# Fitting a helical minibinder to an acidic face of a HicA toxin

A surface crowded with carboxylates poses a hard chemical problem. Its side chains are flexible and well hydrated, and a binder must compensate for the water it displaces. The site studied here, on a bacterial HicA family toxin from a type II toxin-antitoxin system, was such a surface: glutamate-rich helices bordered by loops with a few nonpolar side chains.

Target sequence: MPLAFRDLKEEVEAEGYSLEMTSKGHYWVITPSGGKLITFAVNHKQNSRGEVFDSYVSKVRKAIREDQRKEELV

Starting minibinder, 73 residues: MSEDELASRVIARISRGLKNVLRRSGRMSRDKVRRWLSRLLRRARRLAERYSGPLTPEIAVLIARLEIALRMA

Modelled complex:
């Protein structure tokens, strides 16, 4: 069940992060402070707009969750 | 990390999220925009409940911005 790249980008950006393209089809998720959080690849062969495989989607979401957990006030 | 530093980072993340949602709002459904804004607002309010330091005015401003954005969505 891959996710459209546009949808993942919207999700990542709504959480306050940004994307930085490193090479064709590869991105870093950038934290609000400018740090590199996690990388993922976009598959364009089956969709001109690009898709992100479930394994990458899961890893990106997990990395964001864990990054946000470090900032919680107890 | 101090509570002030943690609060500052949370404020920055929520503020950037708000900015990003607003920038893309014309390319998102109204329901999706409202869901993201509501989520950000809940996080800002939770921060306001737990934080009692010098950044309190910044949190209040952020909450006001989110409330206005939701009303306009």
């Amino acid at each position: 069940m891959p996710l459209a790249f546009r949808d993942l980008k919207e999700e990542v950006e709504a959480e306050g992060y940004s994307l930085e393209m490193t090479s064709k089809g590869h991105y870093w998720v950038i934290t609000p402070s400018g740090g590199k959080l996690i990388t993922f690849a976009v598959n364009h062969k089956q969709n001109s707009r690009g898709e992100v495989f479930d394994s990458y989607v899961s890893k990106v979401r997990k990395a964001i969750r864990e990054d946000q957990r470090k900032e919680e006030l107890v | 990390m101090s509570e002030d530093e943690l609060a500052s980072r949370v404020i920055a993340r929520i503020s950037r999220g708000l900015k990003n949602v607003l920038r893309r709002s014309g390319r998102m459904s109204r329901d999706k925009v409202r869901r993201w804004l509501s989520r950000l607002l809940r996080r800002a309010r939770r921060l306001a409940e737990r934080y009692s330091g010098p950044l309190t005015p910044e949190i209040a401003v952020l909450i006001a911005r989110l409330e206005i954005a939701l009303r306009m969505a």

All structures and outcomes were computed, so statements about binding describe the quality of a modelled interface, untested by experiment.

The binder's first two helices spanned the site, from an acidic stretch containing target E10, E13 and E15, past the loop at target P32, to target E71 and L73 near the C terminus. Each mutant was made from the best binder so far, called the current lead, and compared with it.

## The target's tail and proline loop

The L6K/V10A mutant improved predicted binding over the starting design. On helix 1, the new lysine kept leucine's contacts with target E71 and L73, while alanine only grazed the E71 that valine had rested against. A positive charge near the acidic tail may have helped, as may reduced bulk at position 10, but the effects could not be separated. This mutant became the current lead.

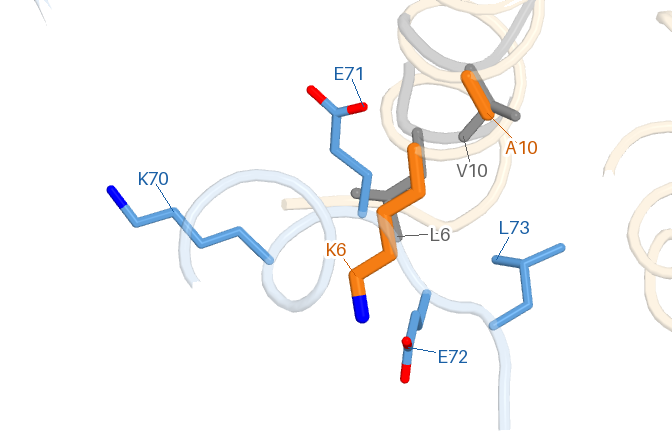
L6K and V10A beside target K70, E71, E72 and L73, with old side chains in gray, new ones in orange and target residues in blue. Throughout, dashed lines are the polar contacts of just the one model drawn; only those that persist from model to model count as bonds in the text.

With L40N/R50A, predicted binding was greatly reduced. On helix 2, L40 had brushed target A14 and R50 had lain against target L73, but the mutant could not be placed reliably. Alanine probably fell short of the leucine, and asparagine, a poor helix former, may have unsettled the binder itself.

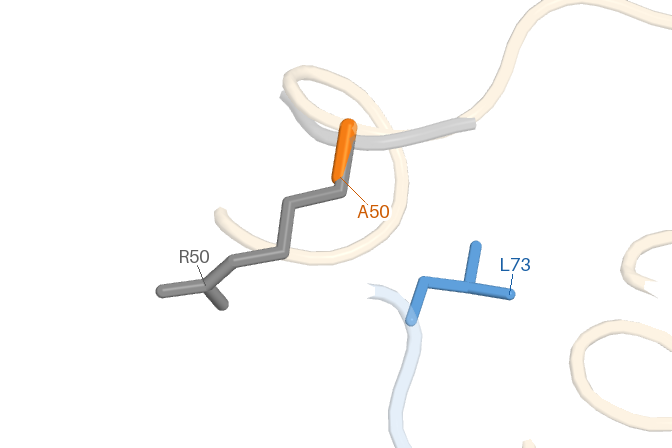
R50A near target L73, overlaid on the lead's pose.

E3Q/R16W made the binder far less likely to bind, by the model. On helix 1, glutamine preserved the contact of position 3 with target L73. Tryptophan still met target G16, but lost arginine's packing and backbone hydrogen bond with target P32. This pointed toward position 16, where a rigid ring may have followed the loop less well than a flexible side chain.

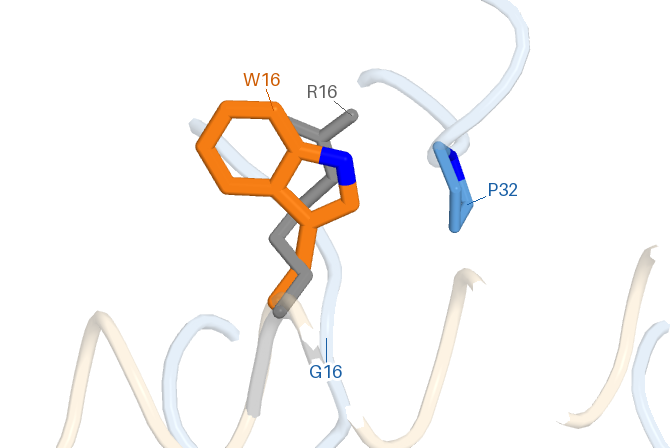
R16W beside target G16 and P32.

## The acidic helix and the contacts flanking it

Predicted binding fell sharply for R24W/L47F. Binder R24, on helix 1, had formed salt bridges with target E10 and E13 despite the nearby positive charge of target K9, and L47, on helix 2, had touched target L73. No dependable complex emerged. Tryptophan removed the like charge but also the ion pairing, plausibly a poor exchange, although the larger phenylalanine could have contributed.

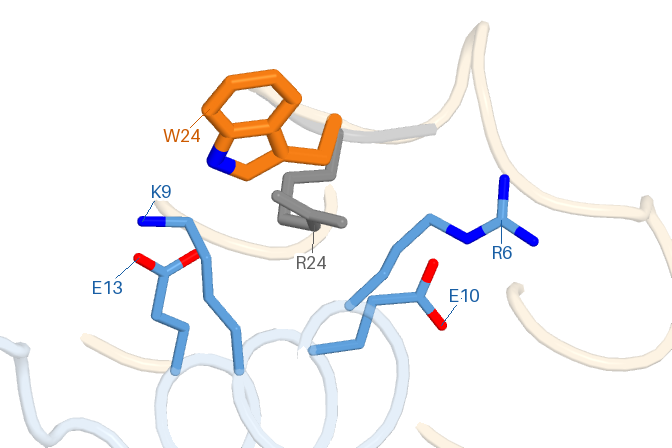
R24W among target K9, E10 and E13, overlaid on the lead's pose.

R34V/R43Q also reduced predicted binding severely. Both positions lay on helix 2, where R34 had no lasting target contact and R43 paired with target E15. The mutant's placement was uncertain. Removing positive charges may have weakened attraction to the acidic face, since even a residue outside the interface contributes to overall charge.

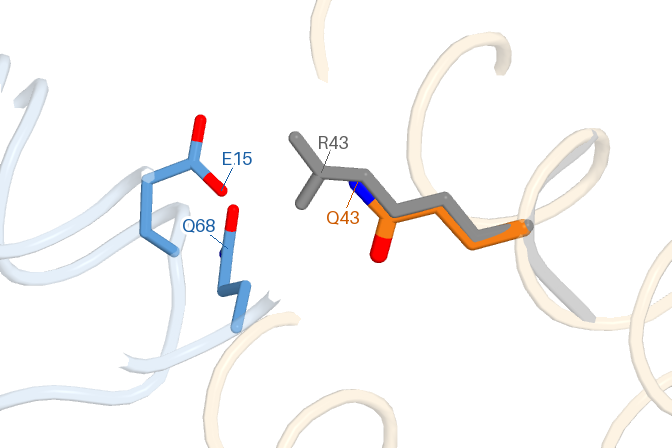
R43Q near target E15 and Q68, overlaid on the lead's pose.

By the model, W36V/R43Y was much less likely to bind. The broad ring of W36, on helix 2, had covered target E11, A14 and E15, an area that valine could hardly span, and tyrosine lacked the charge with which R43 had engaged E15. With no credible bound structure, neither loss could be singled out.

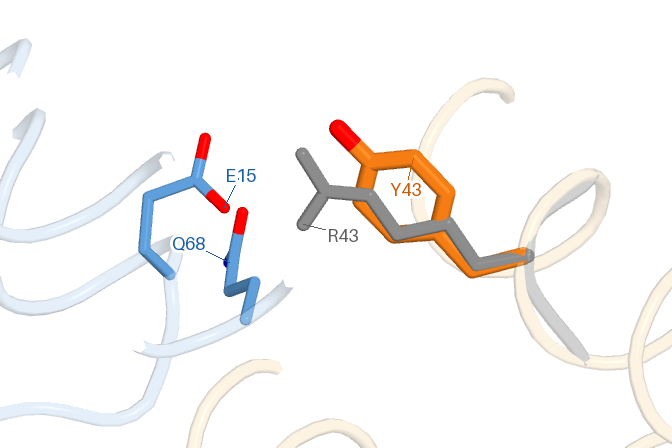
R43Y near target E15 and Q68, overlaid on the lead's pose.

K6N/L47K brought a large reduction in predicted binding. Binder K6 and L47 had approached target L73 from different helices, with K6 also touching target E71. The mutant found no convincing position. Asparagine may have been too short to maintain those contacts, while lysine at 47 would have brought a charge toward the nonpolar leucine.

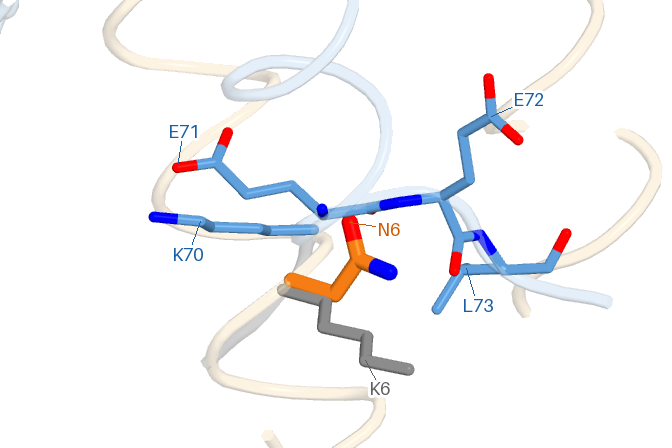
K6N beside target E71, E72 and L73, overlaid on the lead's pose.

## The central and outer arginines

For A10W/R13F, predicted binding was strongly reduced. In the middle of helix 1, R13 had made a hydrogen bond to target Y17 and salt bridges to target D67 and E71. Phenylalanine retained only packing against target Y17 and P32. Tryptophan reached target Q68 and E71 and bonded to the E71 backbone, while binder E3 lost target L73. The added aromatic surface apparently did not compensate for the lost polar network.

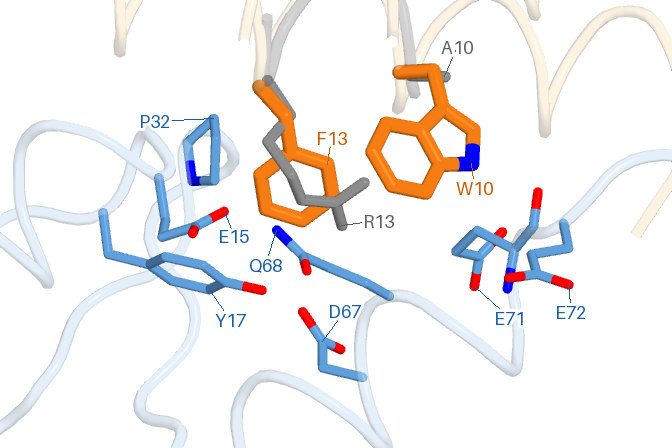
A10W and R13F among target Y17, P32, D67, Q68 and E71.

The model rated K6Y/R24M far less likely to bind. It gave no trustworthy arrangement in place of the K6 contacts with the target's tail and the R24 salt bridges to target E10 and E13. Tyrosine and methionine offered packing surface but no charge, so attraction may have weakened at both ends of helix 1.

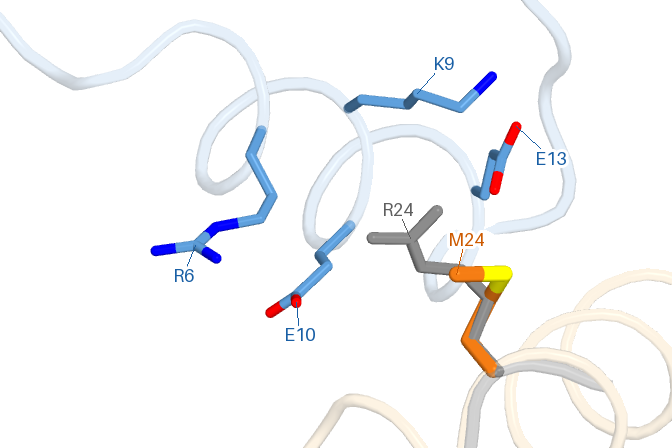
R24M among target K9, E10 and E13, overlaid on the lead's pose.

R24K/R43L greatly reduced predicted binding as well. Leucine could not reproduce the R43 salt bridge to target E15, and the bound geometry was unresolved. Lysine conserved the charge at position 24, but its compact ammonium group may have spanned target E10 and E13 less well than arginine's broad guanidinium. Either mutation could have been responsible.

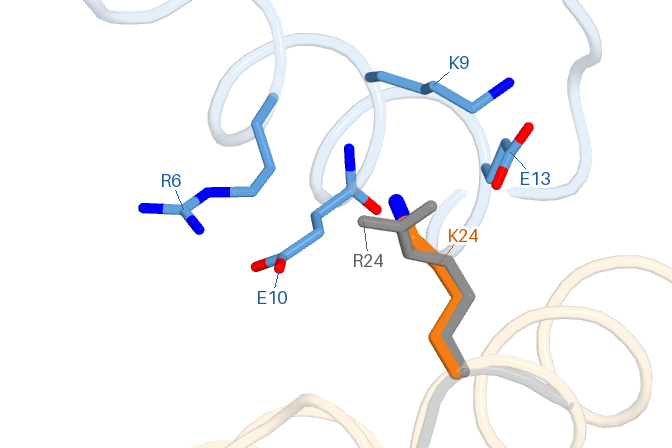
R24K among target K9, E10 and E13, overlaid on the lead's pose.

A steep drop in predicted binding followed R13Q/L47F. No reliable complex was obtained, but glutamine, shorter and neutral, could not have kept the R13 salt bridges to target D67 and E71. This agreed with the result for R13F, although phenylalanine at 47 might also have fitted poorly beside target L73.

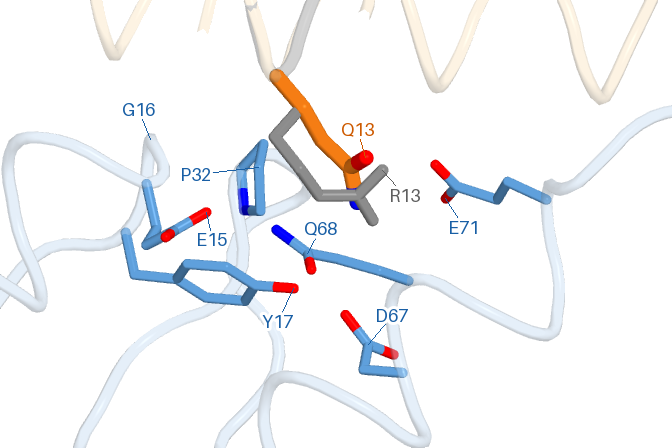
R13Q among target Y17, P32, D67 and E71, overlaid on the lead's pose.

R24Y/L47N left the binder much less likely to bind, according to the model. Tyrosine formed a hydrogen bond with target E13 and lay against E13 and A14, replacing arginine's salt bridges, while asparagine made no stable contact. Binder M28, R43 and Y51 also lost their interactions with target E10, E15 and L73, respectively. The local gains of the tyrosine thus seemed to come with a loosening of the wider interface.

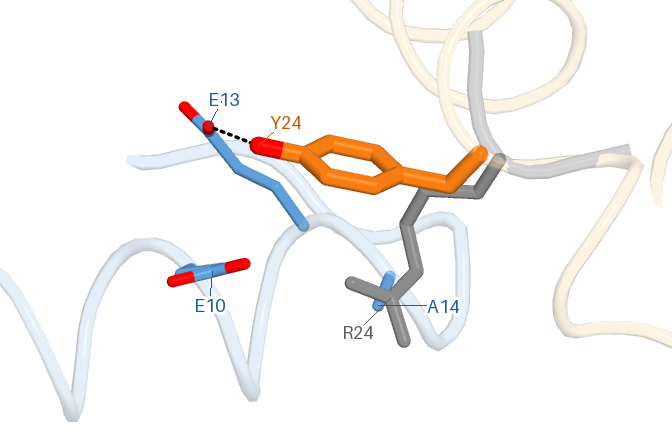
R24Y beside target E10, E13 and A14, with the old binder overlaid on the new pose.

Predicted binding was heavily reduced by R24D/R50A. Aspartate put a negative charge where R24 had paired with target E10 and E13, and alanine removed most of the side chain that had met target L73. Repulsion was a reasonable explanation, but the mutant had no well-defined placement in which to check it.

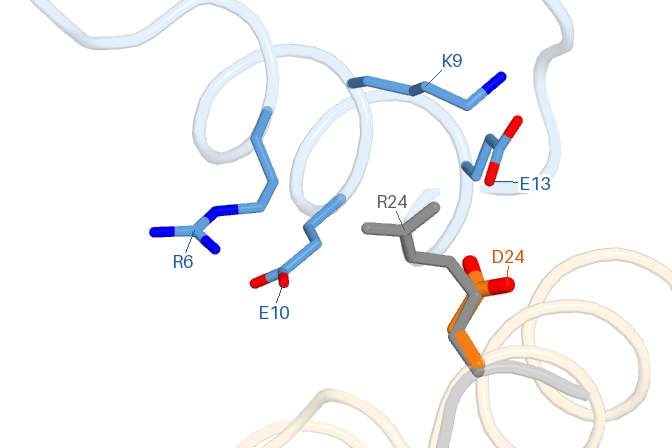
R24D among target K9, E10 and E13, overlaid on the lead's pose.

## The rim and the close approach of helix 1

A12K/R43K was more likely to bind, by the model. On helix 1, A12 had made no persistent contact, whereas lysine reached target P32. On helix 2, K43 exchanged arginine's salt bridge with target E15 for a hydrogen bond to target Q68. Elsewhere, binder M1 met target K70, binder R9 paired with target D67, and binder A10 settled against target E71. Adding a positive charge while conserving another may have seated the binder better, though neither mutation was tested alone. Both were carried forward into the current lead.

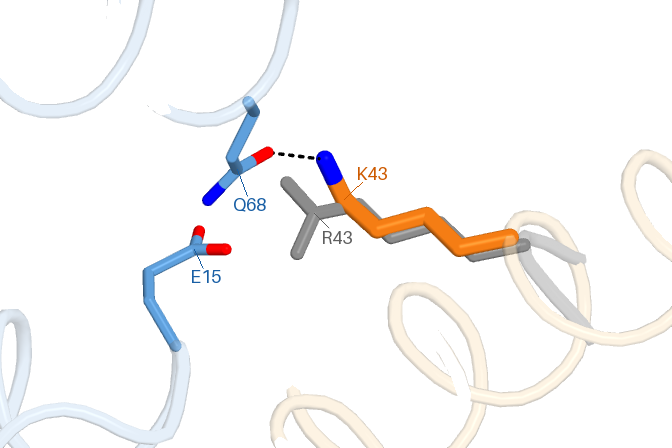
R43K beside target E15 and Q68.

Against this lead, A10L/G17K reduced predicted binding drastically. Binder A10 had rested against target E71, and G17 had skimmed target residues E13 to G16. The mutant could not be positioned with confidence. Helix 1 probably passed too close to the target to accept larger side chains here, a reading consistent with the earlier mutants carrying V10A and A10W.

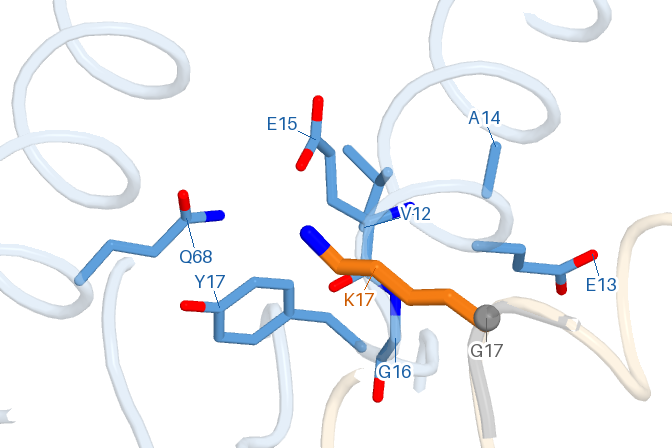
G17K facing target E13, A14, E15 and G16, overlaid on the lead's pose.

## The binder's N terminus and helix 2

M1Q/K32Q was far less likely to bind in the model. The binder's terminal M1 had touched target K70, and K32, on helix 2, had formed a salt bridge with target E10. No clear binding mode remained. Glutamine could donate hydrogen bonds but could not form that ion pair, a plausible cost that was not separable from the change at M1.

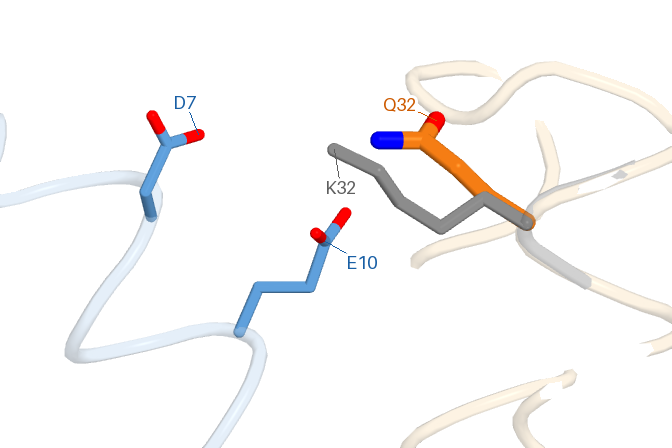
K32Q near target D7 and E10, overlaid on the lead's pose.

With M1H/K6E, predicted binding declined greatly. Histidine lost the contact with target K70. Binder K6 had lain along target E71 and L73 and bonded to the E72 backbone, but glutamate touched target V74 instead. The binder shifted, its E3 leaving target L73 and its R13 losing a backbone hydrogen bond to target E15 and packing against target E71. Repulsion from the acidic tail may have driven this movement.

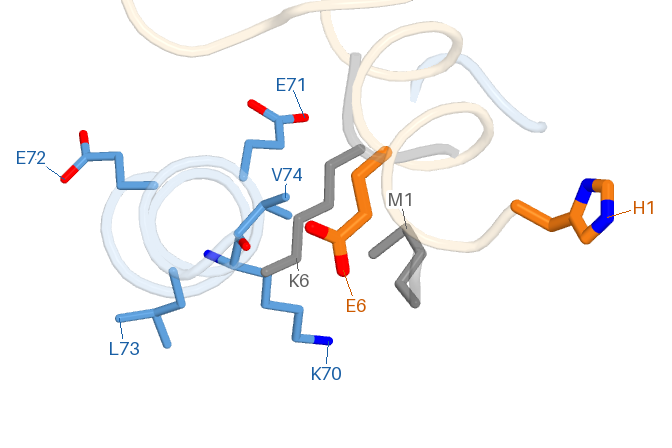
M1H and K6E beside target residues K70 to V74.

R39V/R50M produced a large fall in predicted binding. On helix 2, R39 had supplied the lead's remaining salt bridge to target E15, and R50 had flanked target L73. The mutant yielded no secure complex. Methionine might have preserved the nonpolar contact, so lost charge seemed the likelier cause, perhaps compounded by valine's low helix propensity.

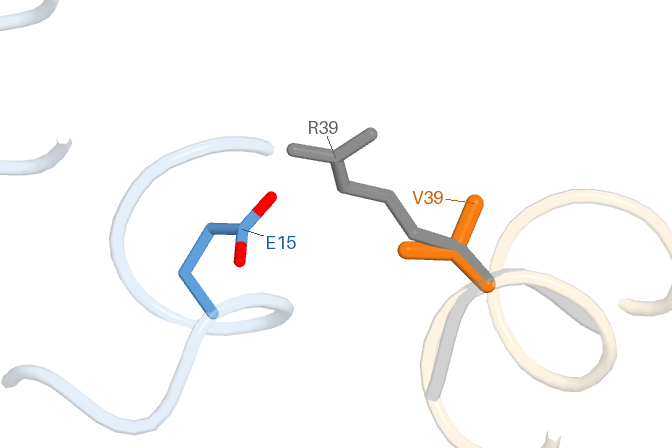
R39V near target E15, overlaid on the lead's pose.

## The interface as a whole

The best design carried L6K/V10A/A12K/R43K. Its predicted binding was greatly improved over the start, and its interface was modelled with confidence.

Final sequence: MSEDEKASRAIKRISRGLKNVLRRSGRMSRDKVRRWLSRLLRKARRLAERYSGPLTPEIAVLIARLEIALRMA

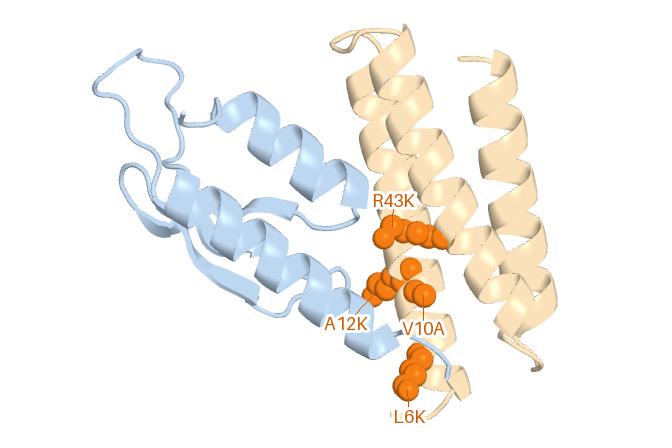
The final complex, with the target in pale blue, the binder in pale orange and side chains changed from the start as orange spheres.

Because mutations came in pairs, the preferences of single positions remained inferences. Overall, the predictions favored long, positive side chains, able to lay their hydrocarbon stems against the target while offering charge and hydrogen bonds at their tips. Binder R13 occupied the center among target Y17, P32 and E71, with K12 and R16 beside the proline loop. Binder R23, R24, K32 and R39 paired with the acidic helix, binder K6 and R9 faced the C-terminal region, and lysine suited position 43.

The favored design also kept small residues at binder positions 10 and 17, the broad ring of W36 over target A14, and binder R50 and Y51 around target L73. Every mutant that replaced L40 or L47 fared poorly, so these leucines were best retained. The predictions argued against acidic residues at positions 6 and 24, added bulk where helix 1 ran closest to the target, and trading salt bridges for neutral or aromatic contacts.